Sequence variants of a nanobody against a DUF1330 protein

The target is a DUF1330 domain-containing protein from Bacteroidota.

Target sequence: MEPNTSERLYITLLLFVKGGKENVFLEYEAAVLPILPKYNGMLHYRIRPEQTAYIQPKEDVPYEIHLVSFASDTDFDNYRQDPERQQYTPLFQESVEKIVLVKGHIMS

Starting nanobody, numbered sequentially rather than by an antibody scheme: QLQLVESGGGLVQAGGSLRLSCTASGSTIRMGWFRQGPGKEREFVAVIFVSRGRAIYVDSVKGRFTISRDNAKNTLYLQMNSLKSEDTAVYYCAAASTNIAAKRYWGKGTRVTVSS

Predicted complex (target, then binder):
């Protein structure tokens, strides 16, 4: 039996921001993204879609799309519970309308 | 490379005050203070977001500590009033120059000792 070489957990996030709260959202992101490395997290992509970004079907356009990864589910859970990160929760609650979060593993 | 130099630490009696300073060598978008007490992990104290001046504090210092910034001098301050023995720690300045690189810079720290 081969030892399991941990597959990284990959997370795609669609972040929908409340109108007029974009600066608060950007402050939130600037505060929490630097914490990722403490939990073996990596930000791979951070995309600002254009308002016409959906080709088909038409849907609400997220403000940002992220691809992040963690070495494990546990590392992701610990990141979410980080004591410094928790101090920034009011910024998230003020600025984010909704989030779509999808997790998986990379295929070759 | 962003460099941060702290000053203002020292010995103070409980109930007293100190003002910490931190000068940054370049532009910042966020600056803050963290502290590490004896036998403890480094913990968040306060942060200020440079563009709008929003400040966030850990609950244990609210009402006693005030974070502020002098934009012209590129200098961060922490006014610490009503100091308690539990505030004894090495205080570290931290800063970010951009929100994209996920990089945070640290000073070498300044020691604050609060005696009874």

All structures and outcomes here are computed predictions, not measurements, and real binding may differ.

Candidate 1. With the starting design as the baseline, what does I56->L/A102->L do to the binder?

Result: The score is essentially unchanged. At the end of CDR2, leucine 56 rests against target Y88 and L91, as isoleucine does. In CDR3, L102 packs against target L33 and P34, which alanine only grazes, but this closer contact brings no net gain for the pair. Neither mutation is kept.

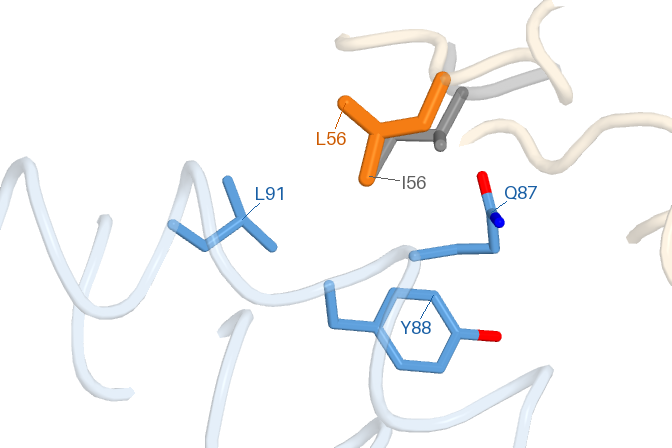
I56->L beside target Q87, Y88 and L91, with the old side chain in gray, the new one in orange and target residues in blue. Here and below, any dashes link polar atoms that lie close in one sampled model; the discussion ignores those that don't recur across predictions.

Candidate 2. How does the binder fare with F49->G in CDR2?

Result: The modelled interface deteriorates sharply. F49 lies against target E27, A31 and L91, spanning two helical stretches. Glycine has no side chain to fill that space, which probably explains why the variant cannot be placed reliably on the target. F49 stays.

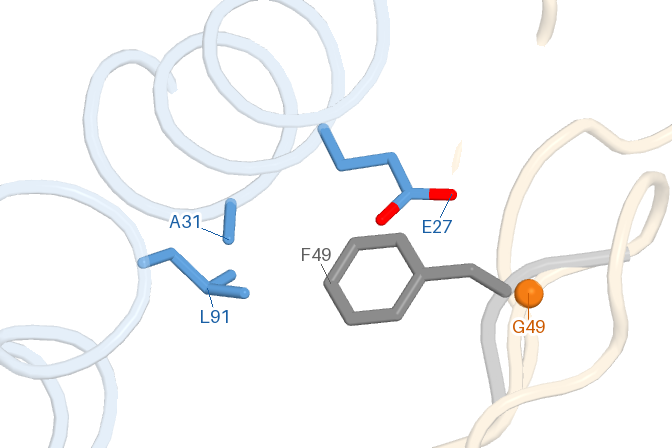
F49->G, overlaid on the earlier design's pose, with target E27, A31 and L91.

Candidate 3. What follows from I100->N/A101->I in the binder's CDR3?

Result: This candidate outperforms the baseline in silico. I100 only brushes target R46, and N100 has no stable partner. Position 101, however, goes from no lasting contact to packing against the target's helical E29, A30 and L33. Meanwhile, binder N99 gives up its contact with target A30 and its backbone hydrogen bond to R46. The larger hydrophobic side chain at 101 plausibly outweighs those losses, though neither mutation is tested alone. Both enter the baseline.

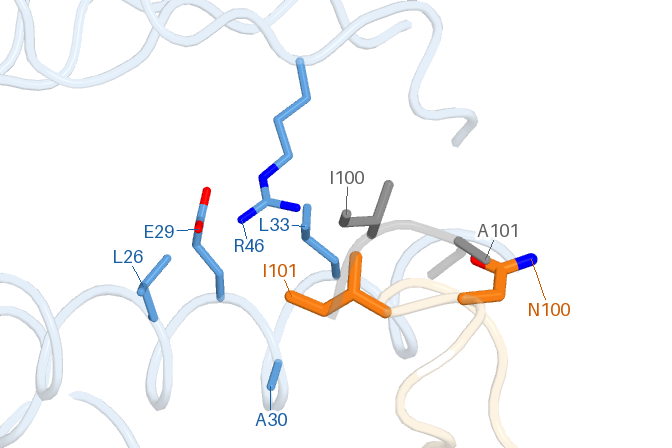
I100->N/A101->I with target L26, E29, A30, L33 and R46, the old binder overlaid on the new pose.

Candidate 4. What happens when the binder receives I56->L alone?

Result: The variant is inferior by the score. Isoleucine touches target Y88 and L91, whereas leucine here keeps only Y88, and binder I101 also loses target E29. Leucine does reach L91 in candidate 1, so its fit may depend on the rest of the binder. I56 is retained.

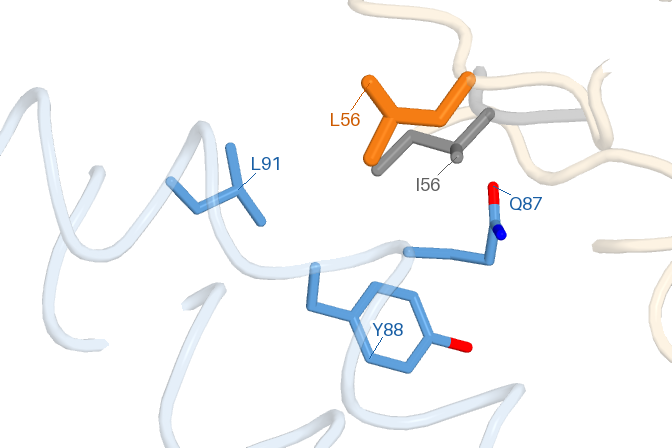
I56->L next to target Q87, Y88 and L91.

Candidate 5. What is the effect of R30->P in the binder's CDR1?

Result: The candidate is about level with the baseline. Arginine packs against target A30 and A31 and hydrogen-bonds to the A30 backbone, while proline makes no persistent contact. Elsewhere, binder F49 gains target Y88, and binder V50 and S51 form backbone hydrogen bonds to target E27. Binder R54 loses its salt bridge to E27, and I56 parts from target L91. These gains and losses may cancel out, and R30 remains.

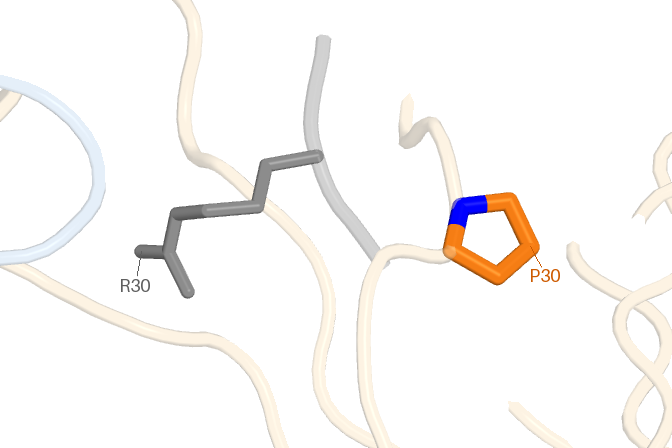
R30->P, with the old binder overlaid on the new pose and no target residue near enough to draw.

Candidate 6. How does R54->H, in the binder's CDR2, compare with the baseline?

Result: It underperforms by a wide margin in silico. R54 forms salt bridges with target E27 and E94 and lies against L91. Histidine, shorter and mostly uncharged, merely skims L91. Binder S51 gains a hydrogen bond to E27, and binder R52 gains packing and a salt bridge there, but these apparently cannot replace what R54 supplies. The mutation is dropped.

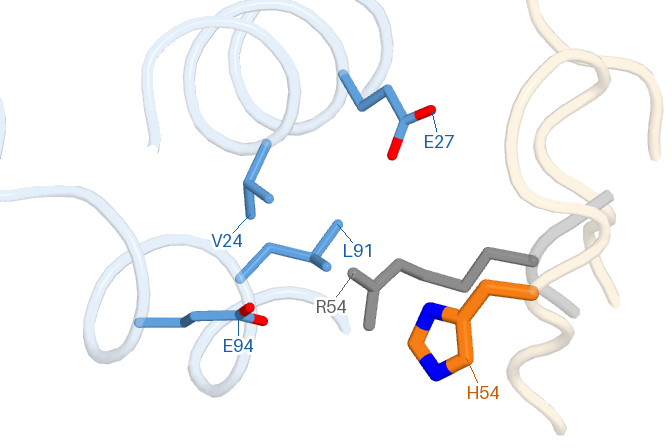
R54->H among target V24, E27, L91 and E94.

Candidate 7. What does the binder mutation F49->H do?

Result: The design is far inferior by the score. Phenylalanine's packing against target E27, A31 and L91 gives way to an uncertain binding arrangement. Histidine keeps a ring but is smaller and more polar, suggesting that this patch calls for hydrophobic bulk. The baseline stands.

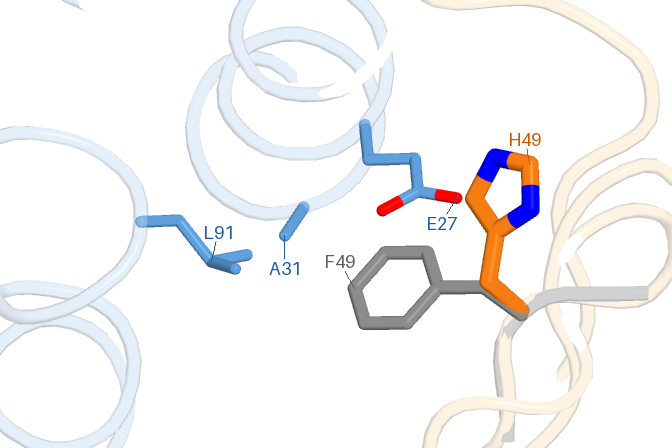
F49->H, superimposed on the earlier design's pose, near target E27, A31 and L91.

Candidate 8. How does the binder respond to R104->Y, late in CDR3?

Result: The modelled interface deteriorates greatly. R104 rests on target P34 and forms a salt bridge with E84, and with tyrosine no dependable complex emerges. Tyrosine offers bulk and a hydroxyl group but no positive charge, so losing the pairing with E84 is a likely cause. R104 is kept.

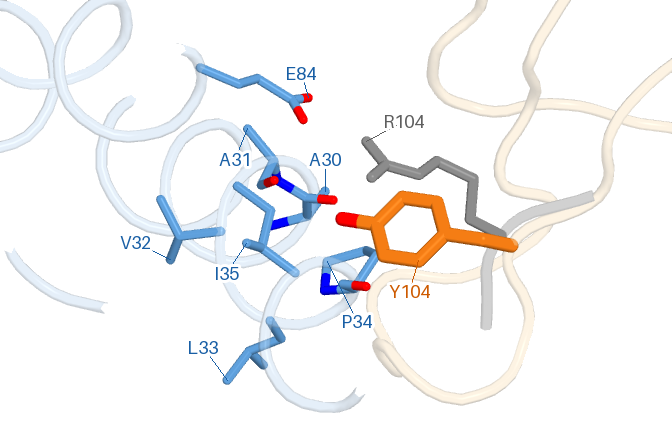
R104->Y, set on the earlier design's pose, with target A30 through I35 and E84.

Candidate 9. What about R104->L at the same binder position?

Result: This variant underperforms heavily in silico, and its placement on the target is unresolved. Leucine could in principle pack against target P34, but it cannot reproduce arginine's salt bridge to E84. Together with tyrosine, it points to a need for charge or flexible reach here. The baseline is unchanged.

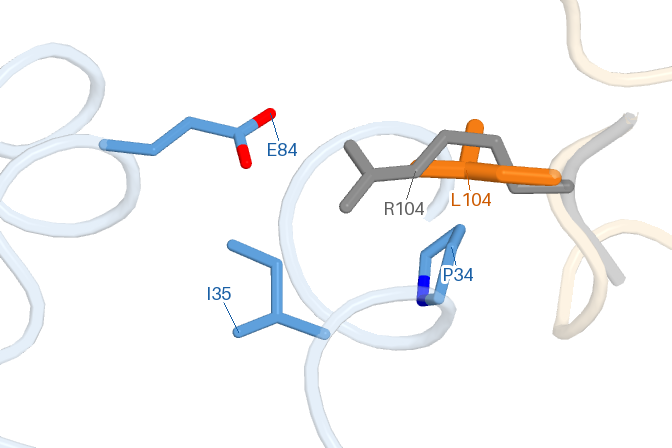
R104->L, overlaid on the earlier design's pose, beside target P34, I35 and E84.

Candidate 10. Where does R54->G leave the binder?

Result: It is markedly inferior by the score, with no trustworthy pose. Glycine removes the charged group that meets target E27 and E94 along with the chain that lies against L91. It may also loosen the loop, so the possible causes cannot be separated. R54 stays.

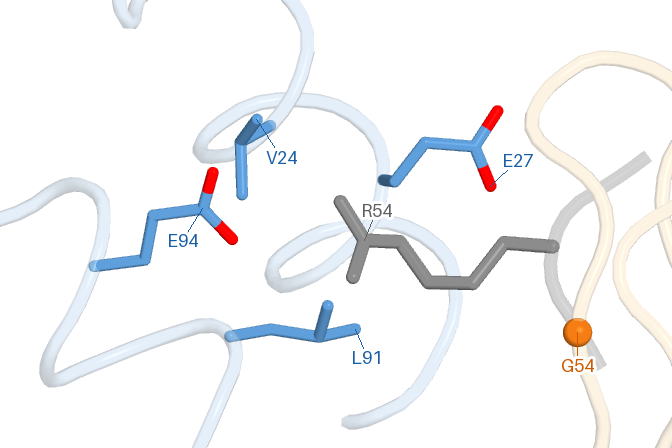
R54->G with target V24, E27, L91 and E94.

Candidate 11. What comes of R52->S in the binder's CDR2?

Result: The modelled interface improves. Arginine leans on target N23, whereas serine hydrogen-bonds to target E27. A small hydroxyl side chain may suit this spot because it can engage the glutamate without placing another positive charge near binder R54. S52 joins N100 and I101 in the baseline.

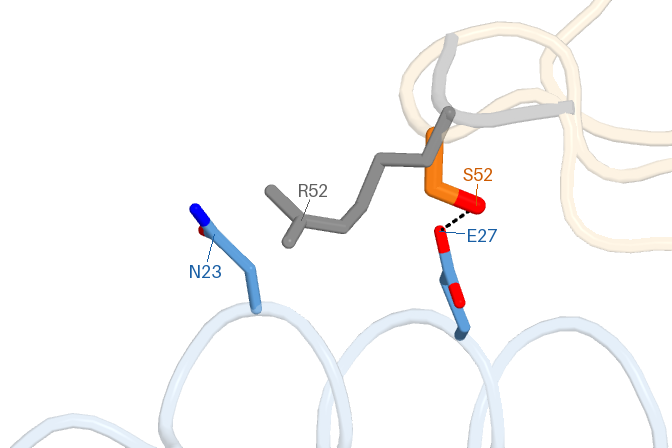
R52->S alongside target N23 and E27.

Candidate 12. How does the binder perform with R54->L?

Result: It underperforms severely in silico. Leucine preserves the packing against target L91, and binder V47 gains contact with target Y88, but the salt bridges to E27 and E94 disappear. Hydrophobic contact alone therefore seems insufficient at position 54. The mutation is set aside.

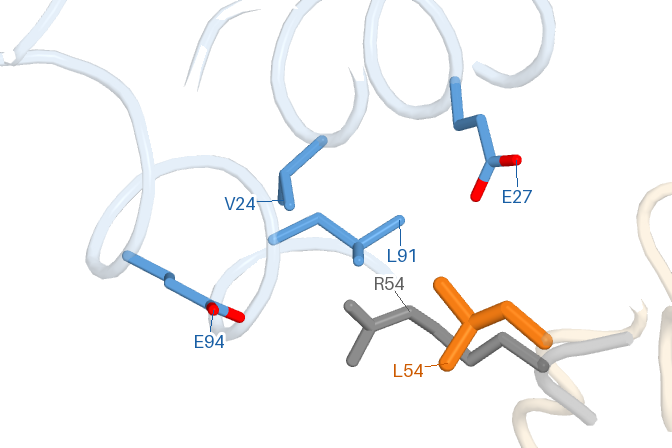
R54->L near target V24, E27, L91 and E94.

Candidate 13. And how does it perform with R54->K?

Result: The candidate is inferior by the score, though the drop is smaller than for histidine, glycine or leucine. Lysine makes only glancing contact with target V24, L91 and E94, without arginine's salt bridges, while binder S52 gains a backbone hydrogen bond to target E27. Keeping the charge may soften the loss, but spanning E27 and E94 appears to take arginine's longer reach and broad guanidinium group. R54 remains.

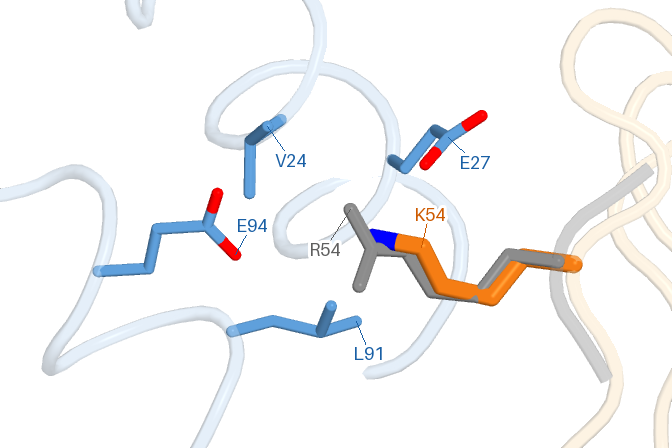
R54->K beside target V24, E27, L91 and E94.

Candidate 14. What does V47->M, at the start of the binder's CDR2, change?

Result: The modelled interface deteriorates. Valine and methionine each make only marginal contact with target Y88, so the contacts do not explain the decline. The baseline keeps V47.

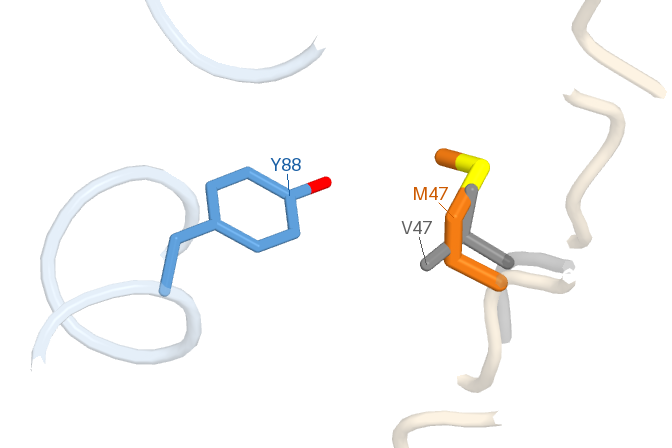
V47->M next to target Y88.

Candidate 15. What happens with A96->V, early in the binder's CDR3?

Result: The design is far superior by the score. Alanine has no consistent contact with the target, while valine packs against its helical P34. Binder R30 also gains a salt bridge to target E84, and binder A102 settles against target L33. The modest extra bulk probably fills a gap and helps seat CDR1 and CDR3. V96 is carried forward.

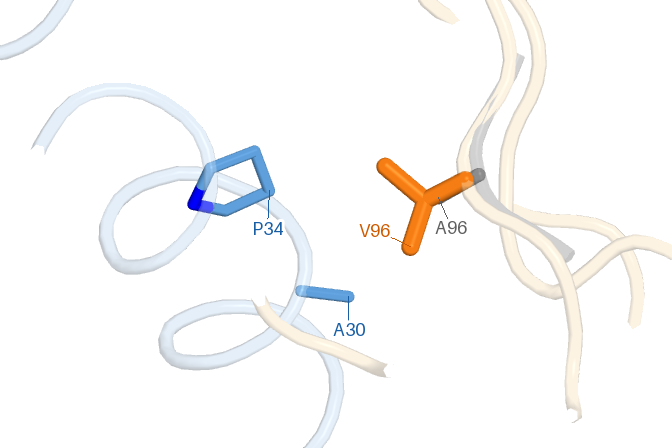
A96->V with target A30 and P34.

Candidate 16. How does the binder fare with F49->L/I101->V?

Result: It underperforms substantially in silico. L49 holds target E27 and L91 but loses A31. Whereas I101 packs against target E29, A30 and R46, V101 only grazes A30, L33, P34 and R46. Binder R54 also loses its E27 salt bridge and L91 packing, and binder A102 loses L33. The smaller side chains may underfill the interface, though their separate effects are unknown. Neither is adopted.

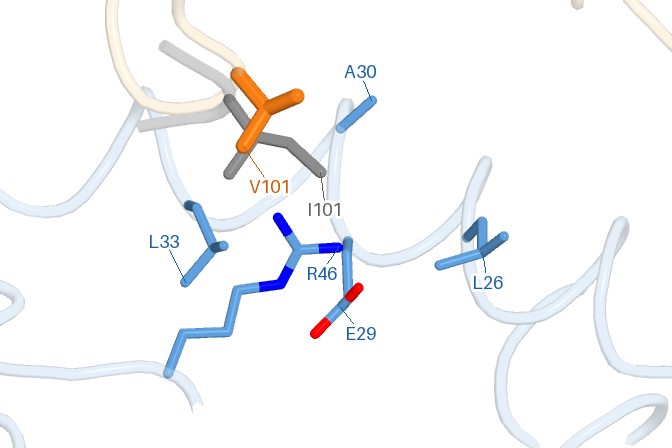
I101->V among target L26, E29, A30, L33 and R46.

Candidate 17. What is the effect of F49->Y/I56->N on the binder?

Result: The modelled interface deteriorates steeply, leaving no reliable pose. In the baseline, F49 covers target E27, A31 and L91, and I56 covers Y88 and L91. Both mutations bring polar groups toward the hydrophobic surface around L91, where burying them could be costly. Either or both may be responsible, and both are discarded.

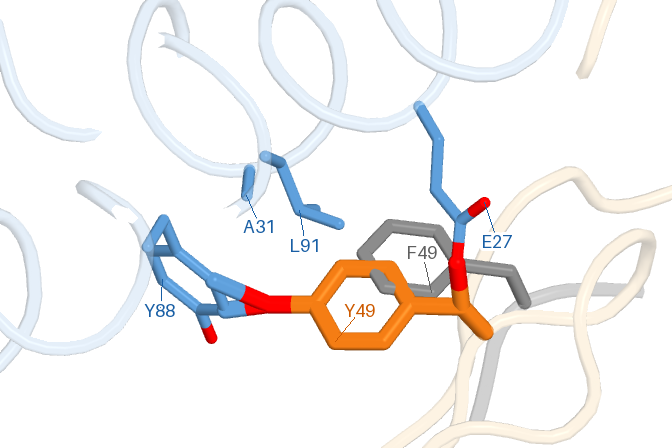
F49->Y with target E27, A31, Y88 and L91.

Candidate 18. How does a binder carrying F49->Y/A102->I compare with the baseline?

Result: It is greatly inferior by the score. The baseline packs F49 against target E27, A31 and L91 and A102 against target L33, but the variant cannot be positioned with confidence. Sharing Y49 with candidate 17 casts suspicion on the added hydroxyl, although crowding by I102 cannot be excluded. The baseline holds.

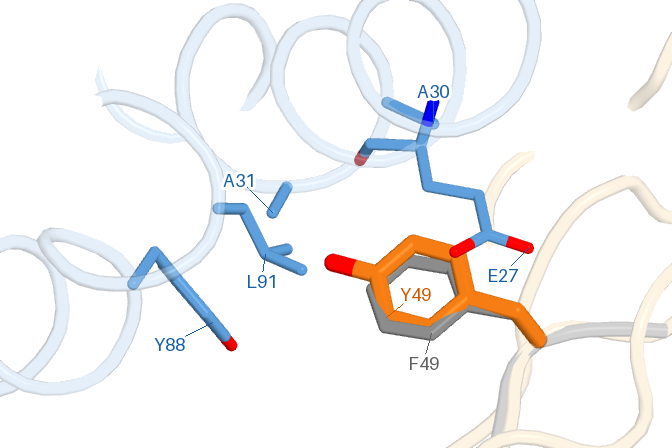
F49->Y, superimposed on the earlier design's pose, with target E27, A30, A31, Y88 and L91.

The best design overall is candidate 15, which carries R52->S/A96->V/I100->N/A101->I. It far outperforms the starting design in silico, and its interface is predicted with confidence.

Final sequence: QLQLVESGGGLVQAGGSLRLSCTASGSTIRMGWFRQGPGKEREFVAVIFVSSGRAIYVDSVKGRFTISRDNAKNTLYLQMNSLKSEDTAVYYCAAVSTNNIAKRYWGKGTRVTVSS

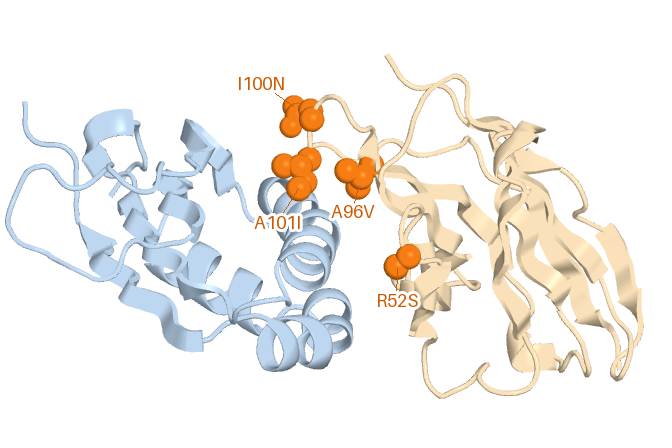
The whole final complex, with the target in pale blue, the binder in pale orange and side chains that differ from the start as orange spheres.

Against this target, the predictions favor close hydrophobic packing on the helices, combined with arginines that reach the glutamates. In the binder's CDR2, that means phenylalanine at 49 against target E27, A31 and L91, isoleucine at 56 against Y88 and L91, arginine at 54 bridging E27 and E94, and a small hydrogen-bonding serine at 52 beside E27. In CDR3, they favor valine at 96 on target P34 and arginine at 104 paired with E84. Isoleucine at 101, introduced together with N100, covers target E29, A30 and R46, while A102 rests on L33.

Binder I29 on target A30, and the framework residues F34 and F44 around target E84, also form part of the interface but are never varied. Binder R30 tolerates proline, though that comparison comes before its salt bridge to E84 appears.

The predictions argue most strongly against uncharged replacements for binder R54 or R104, with even lysine falling short at 54, and against smaller or more polar residues at 49. They also disfavor methionine at 47 and, as a lone change, leucine at 56.